Changing an antibody Fv against a tetratricopeptide repeat protein

The target is a tetratricopeptide repeat protein from Methanoregula sp.: MPDAFDLFNEATELAEQGQLDEALVLFRTLIRTDSNNASIWNNIGIIRFRQGKYIDAVNAFGQAADIDPQFTNALFNKSLALVHLKKDTEALRALDKVLKLNPHDKEAQSQHALIVQKMAHACEPLKTDSQSVQSQLRV

Starting Fv, numbered sequentially along each chain: VH: QVQLLESGAELARPGASVKLSCKASGYTSTSFIMQWVRQRPGQGLEWIGAIDLASGSTRYSQKFKGKATLTADTSSSTASMQLSSLASEDSAVYYCAREAGFDEYWGQGTSVTVSS VL: DIQMTQSPSSLSASLGGKVTITCKANQDISKNLAWYQHKPGKGPRLLIYYAKFLKSGISSRFSGSGSGRDYSFSISNLEPEDAATYYCLQHFGDADTFGGGTKLEIK

Backbone model:
């Protein structure tokens, strides 16, 4: 068996190469024995997000944040997935937690403002360019 | 479009061996886990083992060590299970399932009947 | 291998009702537990993964909860097609293990 460090590195390399199913198999193997690892759950969430499986992404990012409530990157990522699910109020709540912990997070401030503006103009569709949104995901 | 192509039903004598196969088609990735499960008549589901098609790494239920041998051919996306030293208690429906992370696709089941 | 004790072994319930099934592991499995539905002549169907997450495409009438060694699965607002056998499966150990199953009949 390769050790956990080697598996983690291999999984992240596969994900960076766009081999999402392959990466997910390795991250699933890792959580069998290290299920209380927020970083692994956040990585699972990133893969599910990139696969367009936003419910599963929210579940994984939420698990990461449950394990480590100060893991603001997981909360930020959760907000991105929630916007794709049209759950804007929940996305704002996740971003409020990010900003409570990191008040000067300019990207989180900008995302919060964007969602508020979207809600004020309810008829405007949110941008769904997956490549642009995926570049916002945080490890 | 996604399919598991399972080998056909088997009839065997006690002491013989059979080999079941399960081929995944309609996927672009050959990196997945094939799981094997059985159900004897009137009994619950029993987990047998799993094989990682990319690495060949296997996991087995303790009960099935020495009974089941899992192999894989990654180029054809096919996993196989050999059941050895068959006895009447090995008569069951055998399932394979493709697992990629938390996504699963299950076969319809393959019957093995062991009769004297 | 980790042992799973599933209760009850059978249930009979009315349409529109609610049922709860439990599984107990003989050690902490850290929510590495799934719930399956199995009907004769078909492969098993994954309903809940990681103890509590509803699989995509599965009705929200199904739910799961638990941690450590103790896990629960519920079906609310029972429908005729819920008649099946239900299983928990743990994924924590080197080998996975099913619970003994619960046969649900709808009367």
């Amino acid at each position: 068996m390769p050790d956990a460090f080697d598996l983690f590195n291999e999984a992240t390399e596969l994900a960076e190469q766009g081999q999402l199913d392959e990466a997910l198999v390795l991250f699933r193997t890792l959580i069998r024995t290290d299920s209380n690892n927020a970083s692994i759950w956040n990585n699972i969430g990133i893969i599910r997000f990139r696969q367009g499986k936003y419910i599963d992404a929210v579940n994984a990012f939420g698990q990461a944040a449950d394990i480590d409530p100060q893991f603001t990157n997981a909360l930020f990522n959760k907000s991105l997935a929630l916007v794709h699910l049209k759950k804007d109020t929940e996305a704002l709540r996740a971003l409020d937690k990010v900003l409570k912990l990191n008040p000067h997070d300019k990207e989180a401030q900008s995302q919060h403002a964007l969602i508020v503006q979207k809600m004020a103009h309810a008829c405007e569709p949110l941008k769904t360019d997956s490549q642009s949104v995926q570049s916002q995901l945080r490890v | 479009q996604v399919q598991l192509l399972e080998s056909g039903a088997e009839l065997a004598r006690p002491g013989a061996s059979v080999k079941l196969s399960c081929k995944a088609s309609g996927y672009t990735s050959t990196s997945f886990i094939m799981q094997w499960v059985r159900q004897r008549p009137g009994q619950g589901l029993e987990w047998i083992g799993a094989i990682d098609l990319a690495s060949g790494s296997t996991r087995y239920s303790q009960k099935f060590k020495g009974k089941a041998t899992l192999t894989a051919d990654t180029s054809s996306s096919t996993a196989s299970m050999q059941l050895s030293s068959l006895a009447s208690e090995d008569s069951a429906v055998y399932y394979c399932a493709r697992e990629a992370g938390f996504d699963e696709y299950w076969g319809q089941g393959t019957s093995v009947t062991v009769s004297s | 291998d980790i042992q799973m004790t599933q209760s009850p072994s059978s249930l009979s319930a009315s349409l529109g009702g609610k049922v709860t099934i439990t599984c107990k592991a003989n050690q902490d499995i850290s929510k590495n537990l799934a719930w399956y539905q199995h009907k004769p002549g078909k492969g098993p169907r994954l309903l809940i993964y990681y103890a509590k997450f509803l699989k995509s495409g599965i009705s929200s009438r199904f739910s799961g909860s638990g941690s450590g060694r103790d896990y629960s699965f519920s079906i609310s607002n029972l429908e005729p097609e819920d008649a099946a056998t239900y299983y928990c499966l743990q994924h924590f150990g080197d080998a996975d293990t099913f619970g003994g199953g619960t046969k649900l009949e709808i009367k």

All structures and effects on binding described here are computed, not measured.

1. Problem: What do light F53->L and light H91->L do together? Solution: The variant ranks far worse, so the starting design remains the incumbent. Light F53 rests against target N59, and light H91 hydrogen-bonds to target R28 and R32. With the leucines, no reliable binding position emerges, and neither change can be blamed alone.

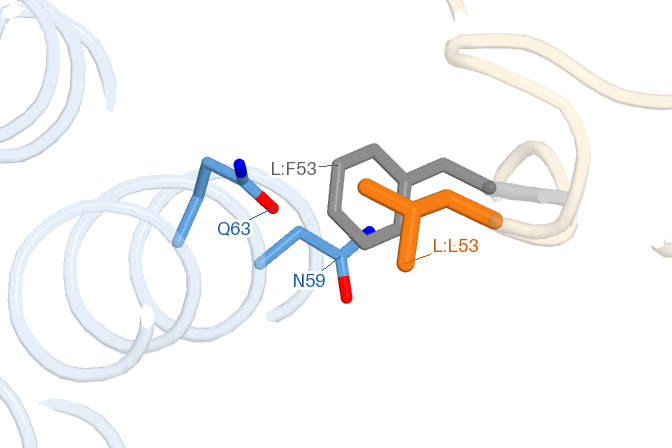
Light F53->L, overlaid on the earlier pose near target N59 and Q63, with the old side chain gray, the new one orange and target residues blue. Each close-up shows one of several predicted models, with close polar atoms joined by dashes; the discussion ignores those that don't recur across predictions.

2. Problem: How does heavy F32->W fare? Solution: Predicted affinity falls sharply. The phenylalanine only grazes target V25, and tryptophan finds no lasting contact. The binder shifts, perhaps to accommodate the larger ring, separating heavy S29 and S31 from target E22 and breaking light K52's hydrogen bond to target Q63.

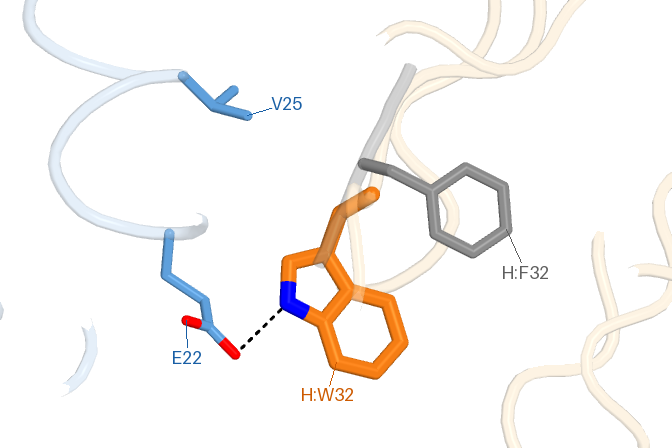
Heavy F32->W beside target E22 and V25.

3. Problem: What follows from heavy G101->R? Solution: A large predicted loss. This CDR-H3 glycine hydrogen-bonds through its backbone to target R28. With arginine, the binder sits differently, pairing the new side chain with target D88 near target K86 and K118. The original site may not tolerate its bulk and charge.

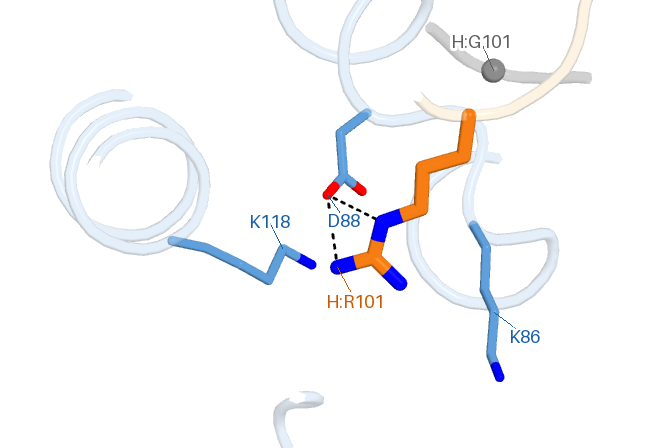
Heavy G101->R near target K86, D88 and K118, with the old binder overlaid on the new pose.

4. Problem: Do heavy A100->L and light Y49->S help? Solution: No, the pair ranks worse. The alanine brushes target L24 and V25, while the framework tyrosine hydrogen-bonds to target D56 and N59. Neither replacement holds a contact. Serine is probably too short to reach, though either change could be responsible.

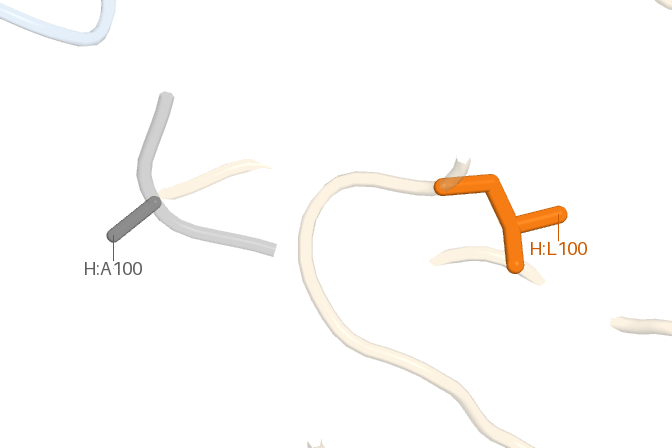
Heavy A100->L, with the old binder overlaid on the new pose.

5. Problem: What does reversing a charge with heavy R59->E do? Solution: Predicted affinity falls steeply. The CDR-H2 arginine lies near the similarly charged target R32, yet glutamate forms no salt bridge there, and the binder adopts another pose. The local contacts do not explain this result.

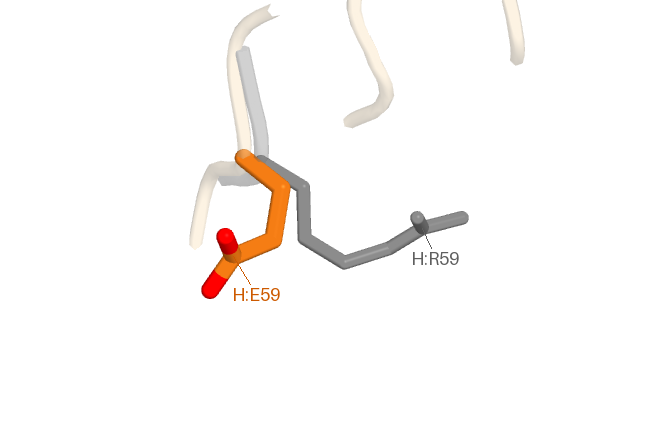
Heavy R59->E, with the old binder overlaid on the new pose.

6. Problem: How does heavy A100->V fare? Solution: It ranks better and becomes the incumbent. Where alanine only skims the surface, valine nestles against target D21, L24 and V25, suggesting that a compact branched group fills the space well. Light G93 gains a backbone hydrogen bond to target R32, although heavy E99 loses its salt bridge to target R28.

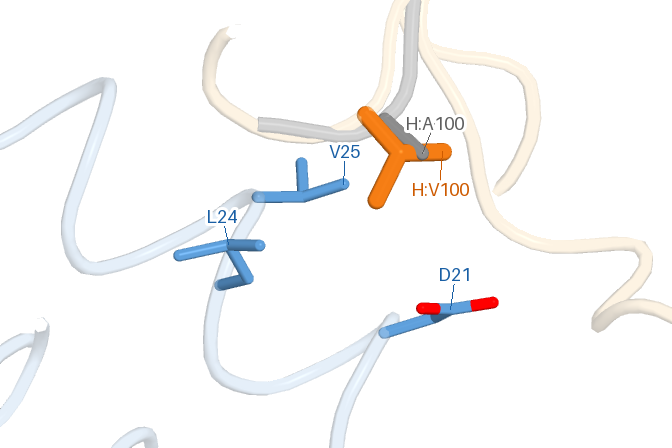
Heavy A100->V beside target D21, L24 and V25.

7. Problem: What about heavy V100->L with light G93->L? Solution: The predicted loss is large. Valine's packing and glycine's bond to target R32 disappear, the pose moves, and heavy D103 loses its salt bridge to target R48. Either leucine may be too bulky, but their effects cannot be separated.

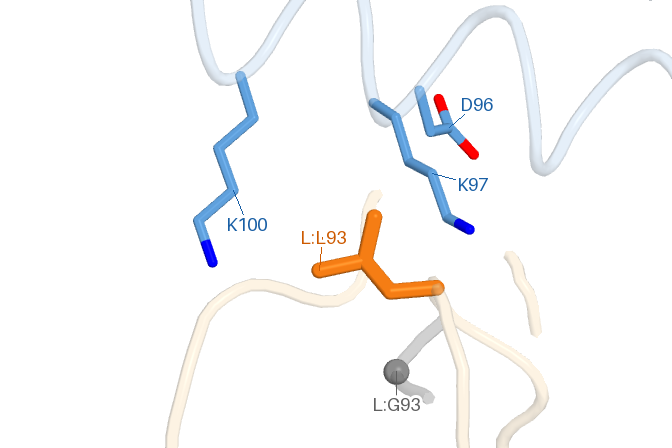
Light G93->L near target D96, K97 and K100, with the old binder overlaid on the new pose.

8. Problem: Does light H91->Q help? Solution: Yes, predicted affinity rises, and the change is kept. In the incumbent, this CDR-L3 histidine offers only a backbone hydrogen bond to target R32. Glutamine retains it and also bonds to target R28, plausibly because its flexible amide is a good acceptor for arginine. Light G93 adds a bond between its backbone and that of target R32.

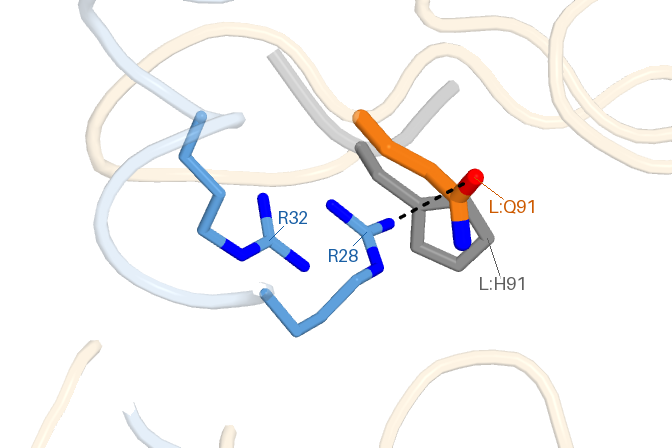
Light H91->Q beside target R28 and R32.

9. Problem: What do heavy S55->R and light F92->H do together? Solution: They bring a predicted gain, and both join the incumbent. The serine has no stable partner, whereas arginine reaches target E10 for a salt bridge and lies against target L26. The phenylalanine merely grazes target R32, whereas histidine hydrogen-bonds to its backbone. Either or both could account for the gain.

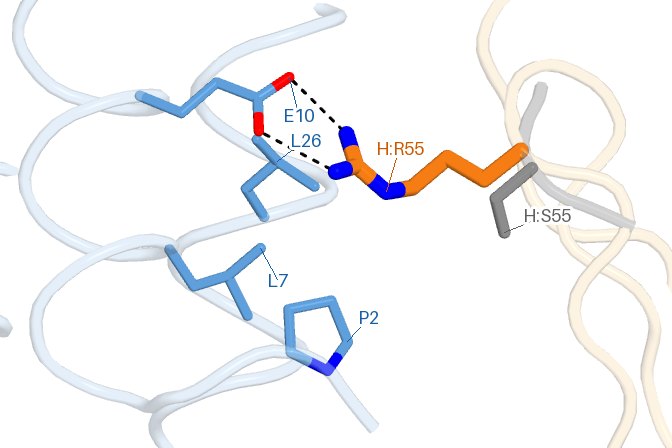
Heavy S55->R among target P2, L7, E10 and L26.

10. Problem: What follows from heavy F32->S? Solution: The ranking is about level, and the incumbent stays. Both residues only brush target V25, so the ring seems to contribute little directly, although heavy V100 loses its packing against target L24.

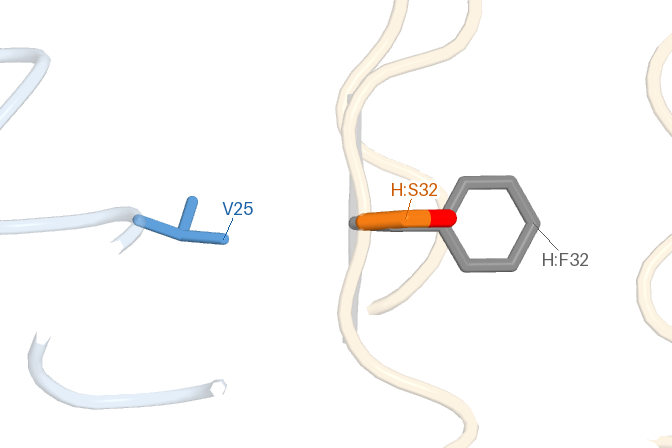
Heavy F32->S beside target V25.

11. Problem: How does shortening an acid with heavy E99->D turn out? Solution: It ranks worse. Glutamate has only faint contact with target V25 and R28, while aspartate forms a salt bridge to R28. However, heavy V100 leaves target V25 and heavy F102 leaves target W41. That packing may matter more than the added charge pair.

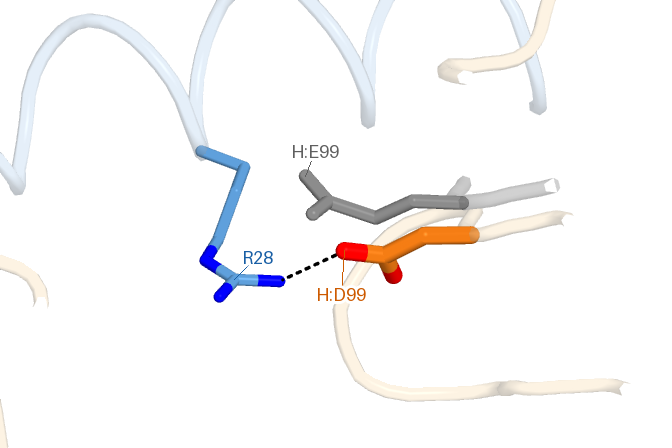
Heavy E99->D beside target R28.

12. Problem: What does light S30->Y do? Solution: Predicted affinity is essentially unchanged, so serine stays. This CDR-L1 position bonds to target S35 through its backbone in both designs, which probably explains why the side chain matters little.

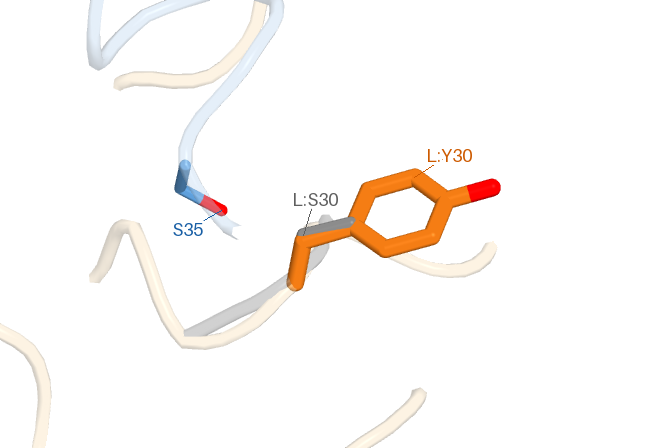
Light S30->Y beside target S35.

13. Problem: Does light Y49->R help? Solution: No, it ranks far worse. Tyrosine's hydrogen bonds to target D56 and N59 vanish, and arginine sits near target R28, where repulsion is likely. Heavy V100 also comes away from target L24 and V25.

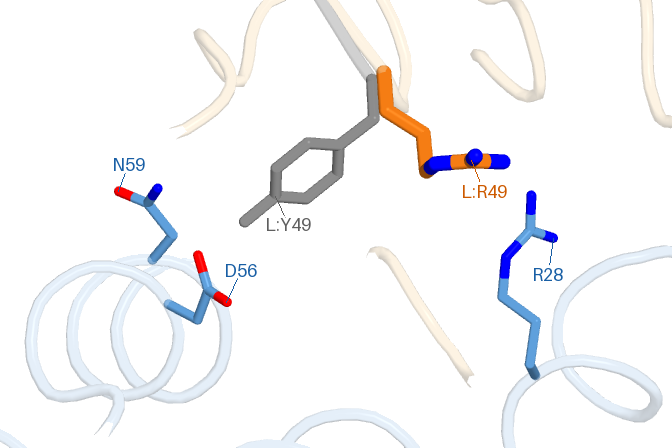
Light Y49->R near target R28, D56 and N59.

14. Problem: How does heavy G101->R fare in the present incumbent? Solution: Again there is a large predicted loss. Glycine lightly touches target L24 and R28, while arginine presses its positive side chain against R28. Despite a backbone bond to target R48, heavy V100 loses contact with target D21 and L24, suggesting crowding as well as repulsion.

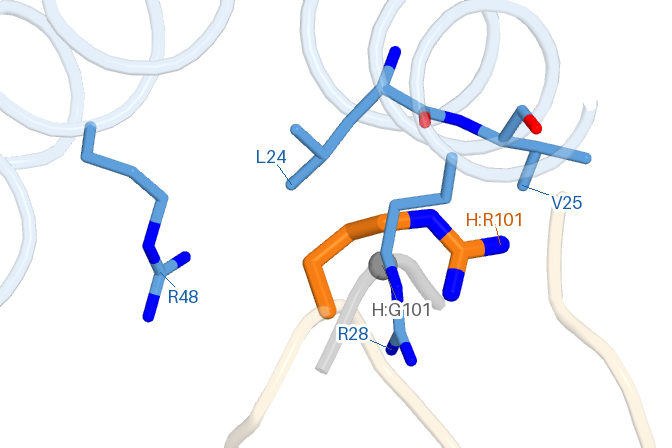
Heavy G101->R among target L24, V25, R28 and R48.

15. Problem: What about heavy G101->S? Solution: Predicted affinity falls. Serine makes fuller contact with target L24 than glycine does, but heavy V100 and F102 lose their hold on target V25 and W41, respectively. Since even a small neutral side chain costs something, the loop may need glycine's size or flexibility.

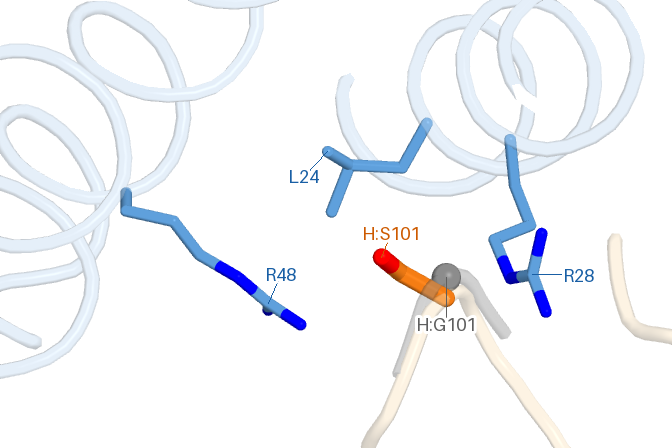
Heavy G101->S near target L24, R28 and R48.

16. Problem: What do heavy R55->K and heavy F102->H do together? Solution: The variant ranks worse. Lysine preserves arginine's contacts with target E10 and L26. Histidine keeps phenylalanine's contact with target R28 but not W41. The lost aromatic packing is a plausible cause, though neither change is tested alone.

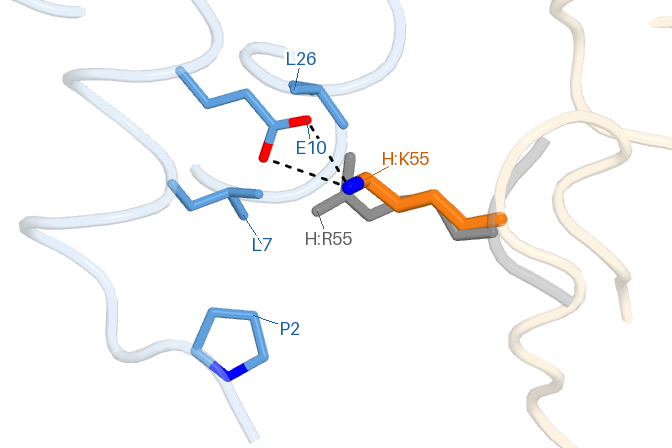
Heavy R55->K among target P2, L7, E10 and L26.

The best design carries heavy S55->R and A100->V with light H91->Q and F92->H, and ranks far better than the start, with a confidently predicted interface: VH: QVQLLESGAELARPGASVKLSCKASGYTSTSFIMQWVRQRPGQGLEWIGAIDLARGSTRYSQKFKGKATLTADTSSSTASMQLSSLASEDSAVYYCAREVGFDEYWGQGTSVTVSS VL: DIQMTQSPSSLSASLGGKVTITCKANQDISKNLAWYQHKPGKGPRLLIYYAKFLKSGISSRFSGSGSGRDYSFSISNLEPEDAATYYCLQQHGDADTFGGGTKLEIK

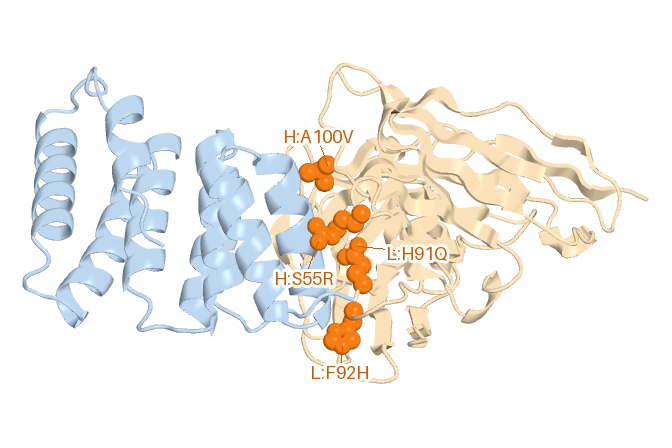
The whole final complex, with the target pale blue, the binder pale orange and the changed side chains as orange spheres.

For this target, the predictions favor a closely fitted CDR-H3: valine at heavy 100 against target D21, L24 and V25, glycine at heavy 101, and probably phenylalanine at heavy 102 against target R28 and W41. They also favor hydrogen-bonding partners for target R28 and R32, especially light Q91, supported at R32 by light H92 and the backbone of light G93. Light Y49 suits target D56 and N59. A long positive side chain at heavy 55 reaches target E10, though its benefit is seen only together with light H92. Salt bridges from heavy D103, light D96 and light K52 to target R48, R32 and D66, respectively, complete the polar interface but are untested.

The predictions argue against tryptophan at heavy 32, arginine at heavy 101 or light 49, charge reversal at heavy 59, and possibly leucine at heavy 100. They also disfavor gaining a salt bridge at the expense of CDR-H3 packing, as with aspartate at heavy 99.